# Minibinder substitutions against an HTH marR-type domain-containing protein

The target was an HTH marR-type domain-containing protein from Chloroflexota.

Target sequence: MSSDSTSFSESSRRAFGQIIHLSMRNFWHFTREQGLSMAQIIALRQLYHQGEAGGCSVSHIGERLGVTNAAVSQSLDKLVHQGLVERKENPHDRRSKQISLTLEGEKMLKKSMRVQRSWIDELSTKLSVEEQAQIESAFRLLSKKINEME

Starting binder sequence: SERERRERIVRQLRKDFRYWLLWQELLFADFLKKNADKLGEKKREKLIKAFEKLVKLMKELFEEYIEEEYL

Predicted starting complex, target first:
């Protein structure tokens, strides 16, 4: 009985690790299907975070990714060719290019965000009705116990 | 060799995890930005600290998974 508590902790940690890995794999698969690297999809995500108002400079993207401006420029060339981003001169500083999402870039990024969250839907197609009910009951119990800890 | 293959897989998985984690950080940053008017500075600081703990936990869980499955 005391090993059941340790076993629960180990099983719970393993399940969450598996969930993380599944989410990563689905995300990676989607980006490869789009012909993009992980760095490129993160650059698109950064541009989405900035919003329509300003776009983003090459230097800012480089700092976020931890790579050089030259490496960012190379990655962005492919994104521009694919019509996912556009380059504009910064009206306040011609030496600093502004990078922004196109409508198609935003549409593709929103699709990738859904893929990041879709692993539960994919899992449900592989579970029987009885297995779904069991897992749902377990989550309901967990949620109730977490709320009681408040 | 099989060991070399596993090591290459693990290196790639750790790279993928780093980018996946950065994606989660950007999602959280979007949440803070979207809700800036509704959050007081004290509540915002609490959420940031909670997210940092979550990131630390996700790193631990990922490494445990890698060790169990590939090492």
């Amino acid at each position: 009985m005391s090993s059941d508590s340790t076993s629960f902790s180990e099983s719970s940690r393993r399940a969450f690790g598996q969930i993380i890995h599944l989410s990563m794999r689905n995300f990676w698969h989607f980006t490869r299907e789009q012909g993009l690297s992980m760095a490129q999809i993160i650059a698109l995500r950064q541009l989405y975070h900035q919003g329509e108002a300003g776009g983003c400079s090459v230097s800012h993207i480089g700092e976020r990714l931890g790579v050089t401006n030259a490496a960012v420029s190379q990655s962005l060339d492919k994104l521009v060719h694919q019509g996912l981003v556009e380059r504009k001169e910064n009206p306040h500083d011609r030496r600093s290019k502004q990078i922004s999402l196109t409508l198609e870039g935003e549409k593709m990024l929103k699709k990738s965000m859904r893929v990041q969250r879709s692993w539960i839907d994919e899992l449900s197609t592989k579970l029987s009705v009885e297995e779904q009910a069991q897992i749902e009951s377990a989550f309901r119990l967990l949620s109730k116990k977490i709320n009681e800890m408040e | 060799s099989e060991r070399e293959r596993r090591e290459r897989i693990v290196r790639q998985l750790r790279k993928d995890f780093r980018y996946w984690l950065l994606w989660q950080e950007l999602l959280f940053a979007d949440f803070l930005k979207k809700n800036a008017d509704k959050l007081g500075e004290k509540k915002r600081e609490k959420l940031i600290k909670a997210f940092e703990k979550l990131v630390k936990l996700m790193k631990e869980l990922f490494e445990e998974y890698i060790e169990e499955e590939y090492l």

All structures and binding outcomes here were predicted by computer, and none was measured.

## Helix 2 and the central aromatics

Trial 1 made E64K and Y65S in the starting binder, the first parent. E64 had formed a salt bridge with target R13, while Y65 lay against target G17, Q18 and H21, hydrogen bonding to the histidine. The predicted consequence for complex formation was a loss. S65 kept only the hydrogen bond, K64 found no steady partner, and binder E60 and E68 lost their salt bridges to target R13 and R14. Both the missing ring and the positive charge near arginines may have contributed.

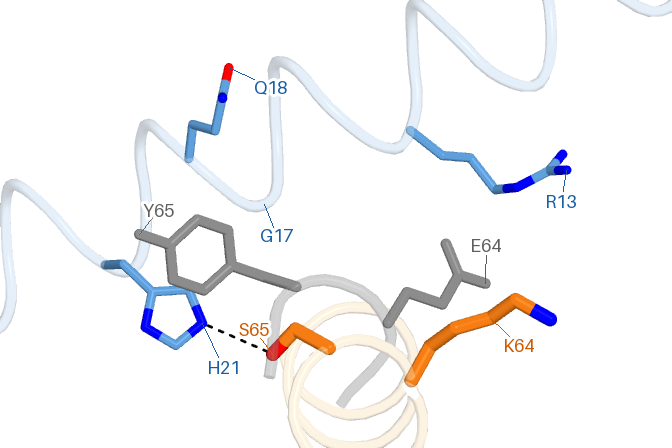
Binder Y65S and E64K near target R13, G17, Q18 and H21, with old side chains gray, new ones orange and target residues blue. Each close-up shows one of several predicted models, with close polar atoms joined by dashes; the discussion ignores those that don't recur across predictions.

Trial 2 combined W20L and L26S. Binder W20 had rested on target I20, S23, M24 and F27, with a hydrogen bond to S23, and L26 on target R45, Q46 and R64. The pair was a probable impairment, and a large one. No reliable complex emerged, perhaps because both smaller side chains left nonpolar surface uncovered.

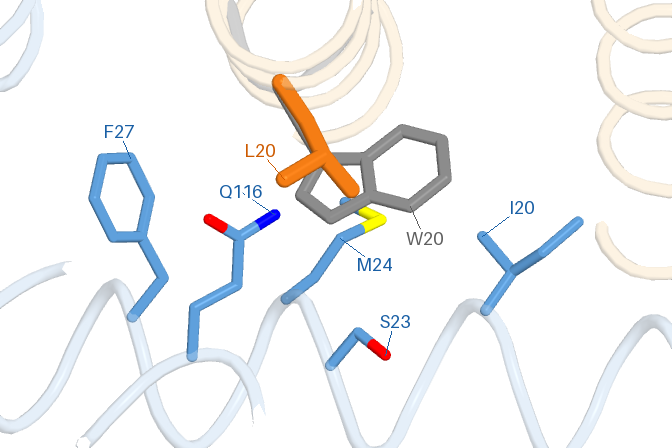
Binder W20L with target I20, S23, M24, F27 and Q116.

Trial 3 introduced F17E, E60H and E64L. Binder F17 had touched target I20 and M24, and both glutamates had paired with target R13. The variant was predicted to engage the target far less strongly than the parent, and its placement was uncertain. A charge on a hydrophobic patch was a plausible cause, though both partners of R13 were removed too.

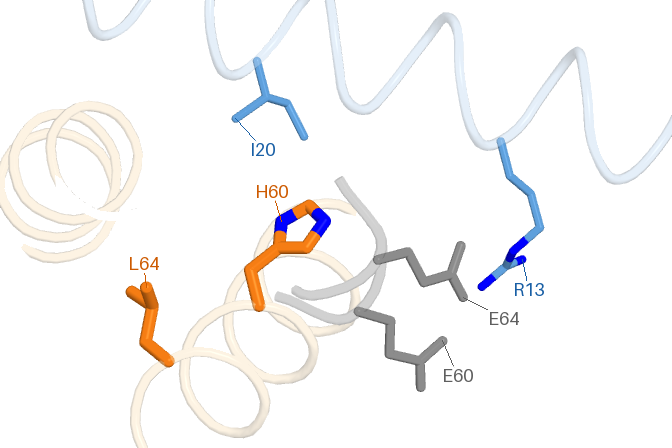
Binder E64L and E60H, overlaid on the parent's pose, with target R13 and I20.

## Helix 1 along target residues 38 to 49

Trial 4 tested Y19E, L26M and A29G. Binder Y19 had covered target M38, A39 and I42, L26 had met target R45, Q46 and R64, and A29 had grazed target H49. Judged against the parent, the computed effect on binding was a large reduction. The binder had no dependable position. Glutamate probably suited the nonpolar patch poorly, and glycine may have loosened the helix.

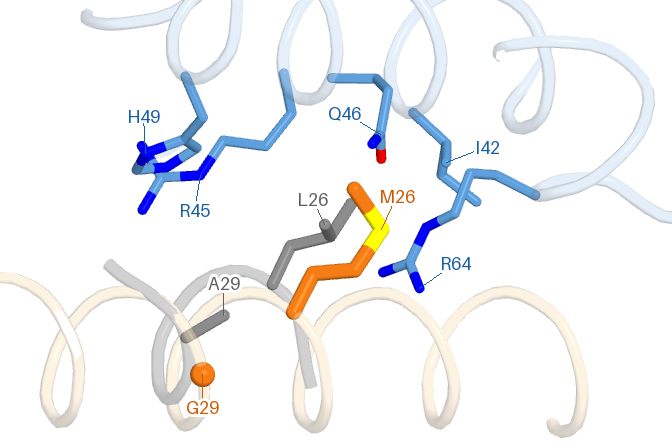
Binder L26M and A29G with target I42, R45, Q46, H49 and R64.

Trial 5 made L22D, L27I and F62V. Binder L22 had contacted target I42 and R64, L27 target R45, and F62 target M24. The predicted interface was far worse than the parent's, with no trustworthy arrangement of the chains. Burying aspartate against isoleucine could have been costly, as could losing the ring at 62.

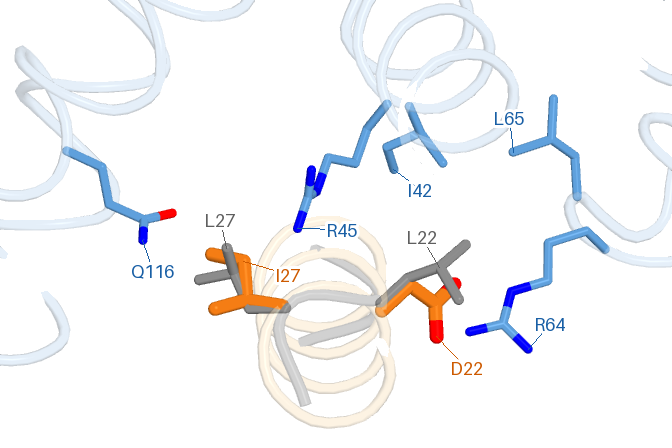
Binder L22D and L27I with target I42, R45, R64, L65 and Q116.

Trial 6 brought together D30I, E64L and Y65T. Binder D30 had a salt bridge to target R45 and a hydrogen bond to target H49, E64 paired with target R13, and Y65 covered target G17, Q18 and H21. Following these substitutions, the binder was expected to bind far more weakly. It could not be placed with confidence, possibly because polar anchors and aromatic packing were removed at once.

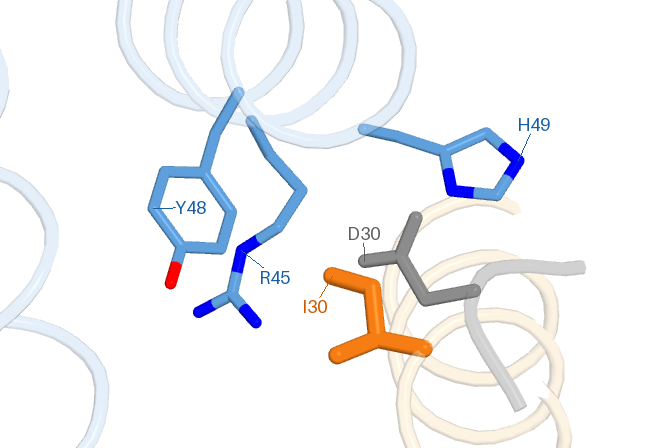
Binder D30I with target R45, Y48 and H49.

Trial 7 tried L26W, L61I and Y65L. Binder L26 had sat against target R45, Q46 and R64, L61 against target R13, F16 and I20, and Y65 against target G17, Q18 and H21. For complex formation, the prediction was a loss. W26 touched target R45 and H49, I61 lost target I20, and L65 reached only target G17. Binder E60 and E68 lost their salt bridges, and K33 its hydrogen bond to the target H49 backbone. New contacts elsewhere apparently did not make up for the thinner packing along helix 2.

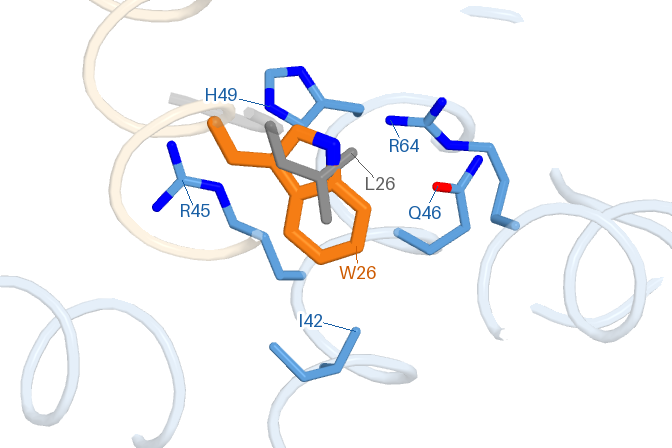
Binder L26W with target I42, R45, Q46, H49 and R64.

Trial 8 paired L26W with L27Y. Both binder leucines had leaned on target R45, and L26 also on target Q46 and R64. Severe impairment was the probable result, and no convincing complex formed in the model. Adjacent bulky rings may have crowded the arginine.

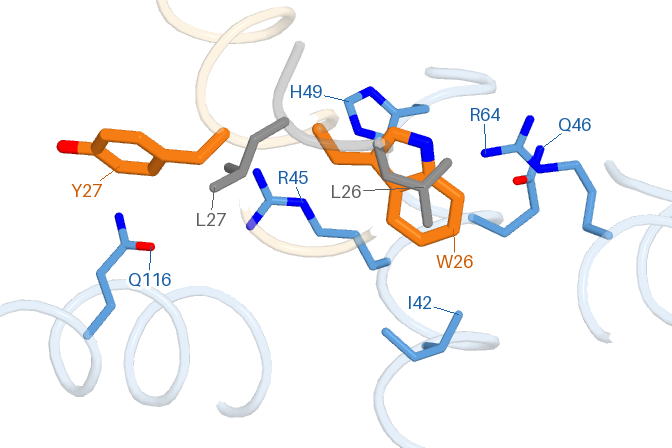
Binder L26W and L27Y with target I42, R45, Q46, H49, R64 and Q116.

## Around target H21

Trial 9 made F62Y and Y65F. Binder F62 had touched target M24, while Y65 had covered target G17, Q18 and H21 and hydrogen bonded to H21. This variant was predicted to engage the target more strongly than the parent, and it became the new parent. Y62 spanned target I20, H21 and M24 and took over the hydrogen bond, while F65 preserved the old packing. Binder W23 also gained a hydrogen bond to target Q116. Moving the hydroxyl seemed to widen coverage while still satisfying the histidine, though neither substitution was tested alone.

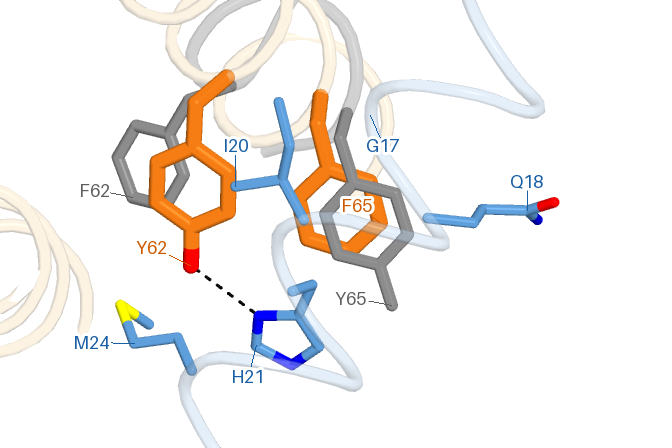
Binder Y65F and F62Y with target G17, Q18, I20, H21 and M24.

Trial 10 introduced E25G and Y62D. Binder E25 had only brushed target R64, whereas Y62 had contacted target I20, H21 and M24. The modelled effect was a large reduction in binding relative to the parent, leaving the pose unresolved. Aspartate probably could not replace a ring on this largely nonpolar surface, and glycine may have weakened helix 1.

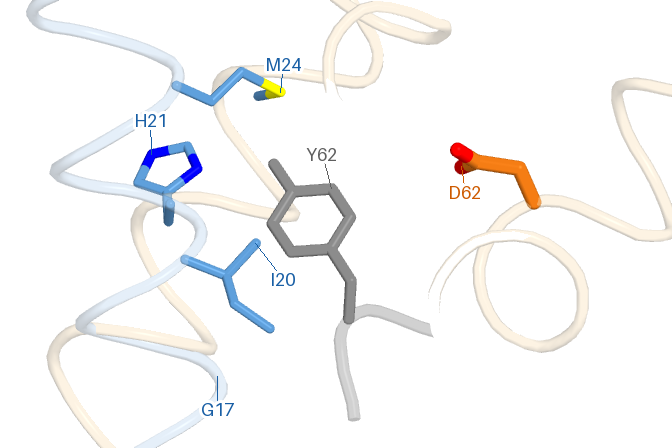
Binder Y62D, overlaid on the parent's pose, with target G17, I20, H21 and M24.

Trial 11 tested E64D and F65W. Binder E64 had paired with target R13, and F65 had lain over target G17, Q18 and H21. The predicted interface was about equal to that of the parent, which was retained. W65 covered the same residues, but neither D64 nor binder E60 held a salt bridge to R13. This suggested that those bridges were dispensable here, and that another aromatic could lie over the exposed backbone at the glycine.

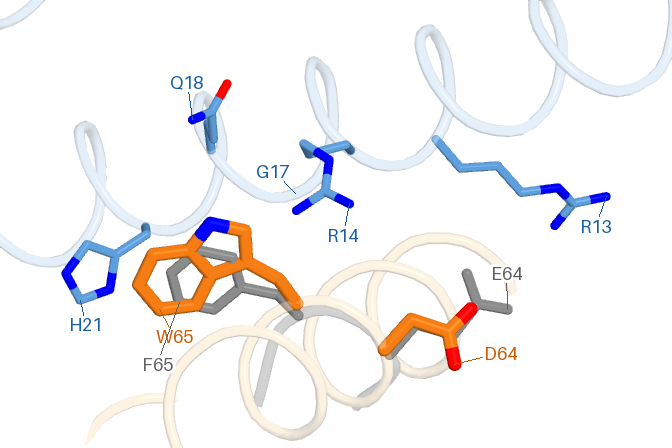
Binder F65W and E64D with target R13, R14, G17, Q18 and H21.

## The pocket beside target R45 and its flanks

Trial 12 combined W23Y and D30T. Binder W23 had filled a pocket of target F27, I41, I42, R45, L109, M113 and Q116, and D30 had bonded to target R45 and H49. After these substitutions, the binder was expected to bind more strongly, and it replaced the parent. Y23 touched target F27, I42 and R45 and hydrogen bonded to R45 and S112. T30 gave up the salt bridge, kept the hydrogen bond to H49 and met target Y48, while binder L27 reached target M113. The smaller ring may have let the helix settle better, but the credit could not be divided.

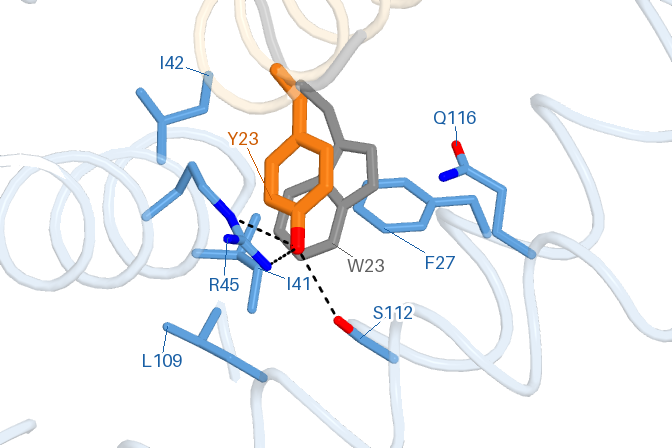
Binder W23Y with target F27, I41, I42, R45, L109, S112 and Q116.

Trial 13 made L27I and E68R. Binder L27 had touched target R45 and M113, and E68 had formed a salt bridge with target R14. The prediction showed essentially no difference in complex formation, so the parent stayed. I27 kept the same neighbors, and R68 rested against R14 despite their like charges. This outlying salt bridge apparently mattered little.

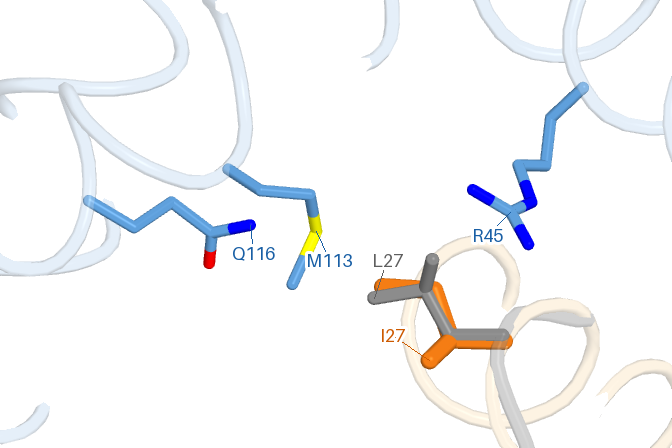
Binder L27I with target R45, M113 and Q116.

Trial 14 applied T30D, Y62F and E64K. Binder T30 had contacted target Y48 and H49, Y62 target I20, H21 and M24, and E64 target R13. Together they were a probable impairment of considerable size. D30 regained its salt bridge to target R45, but F62 held only M24, K64 scarcely reached target E10, and binder L61 lost target F16. Undoing parts of two earlier gains, while placing a lysine near R13, could account for the drop.

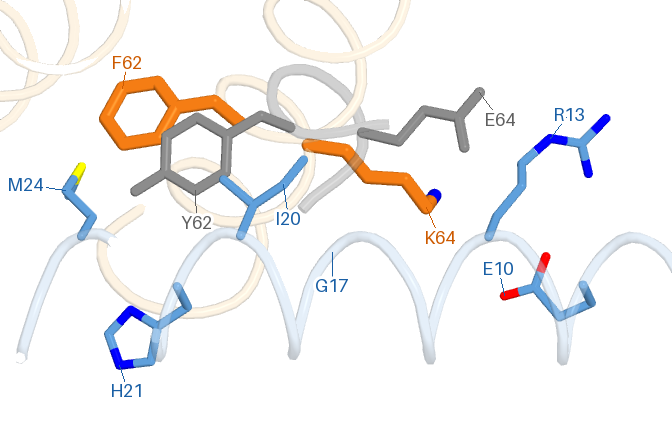
Binder Y62F and E64K with target E10, R13, G17, I20, H21 and M24.

Trial 15 introduced D16I, Y23F and L27I. Binder D16 had lain against target M24 and W28, Y23 had occupied the pocket with hydrogen bonds to target R45 and S112, and L27 had touched target R45 and M113. The variant was predicted to engage the target more strongly than the parent and was carried forward. I16 kept the same neighbors, F23 packed against target F27, I42, R45, L109 and M113, and I27 retained M113. Binder W20 and T30 gained hydrogen bonds to target S23 and R45, respectively. Nonpolar side chains at 16 and 23 probably matched their greasy surroundings better, since L27I had brought no gain in its earlier combinations.

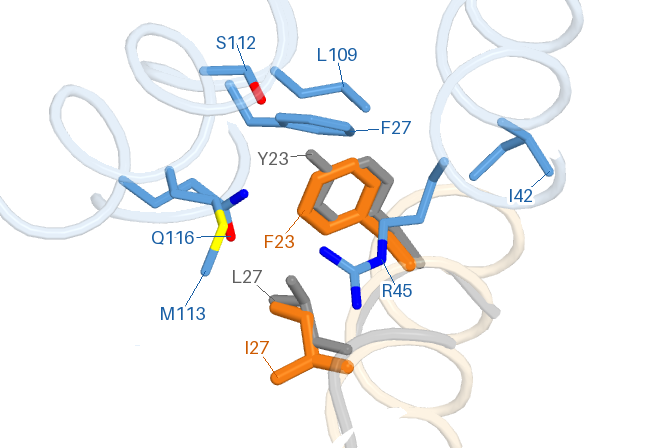
Binder Y23F and L27I with target F27, I42, R45, L109, S112, M113 and Q116.

Trial 16 paired W20V with L26N. Binder W20 had covered target I20, S23, M24 and F27 and hydrogen bonded to target S23 and Q116, while L26 had packed against target R45, Q46 and H49. Against the parent, the computed effect was a large reduction in binding, with no credible pose. As in trial 2, a smaller residue at 20 and a polar one at 26 probably stripped away central packing.

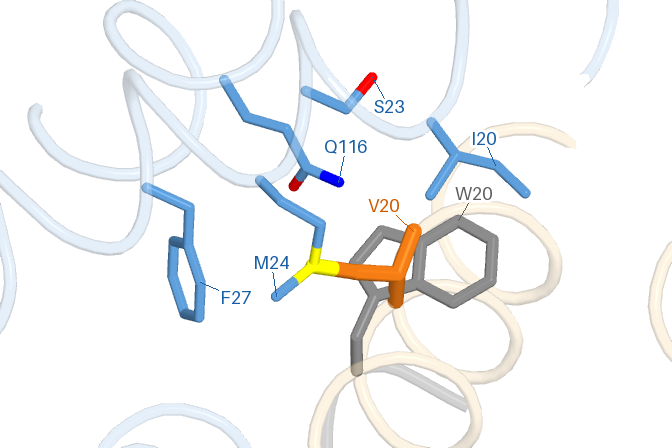
Binder W20V with target I20, S23, M24, F27 and Q116.

## The whole interface

The best design came from trial 15 and carried D16I, W23F, L27I, D30T, F62Y and Y65F. It was predicted to bind far better than the starting binder, through a confidently modelled interface.

Final binder sequence: SERERRERIVRQLRKIFRYWLLFQELIFATFLKKNADKLGEKKREKLIKAFEKLVKLMKELYEEFIEEEYL

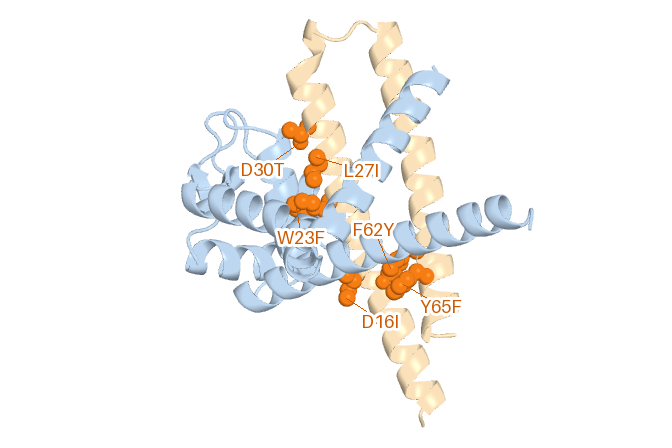
The whole final complex, with the target pale blue, the binder pale orange and side chains that differ from the start as orange spheres.

The predictions favored a hydrophobic core on binder helix 1. Binder I16, F17 and W20 covered the target surface around I20, M24, F27 and W28, binder Y19 and L22 met target I42, and binder F23 filled the pocket beside target R45. Leucine was preferred at binder position 26, where every variant with a replacement fared worse, and a small polar threonine at 30, beside target R45 and H49. On helix 2, they favored tyrosine at 62, hydrogen bonding to target H21, and an aromatic at 65 over target G17. The salt bridges to target R13 and R14 appeared less important.

Because substitutions always came in groups, each preference remained an inference. The predictions argued against acids at binder positions 17, 19, 22 and 62, smaller residues at 20, nonaromatic residues at 65, lysine at 64, paired bulky rings at 26 and 27, and glycine within helix 1.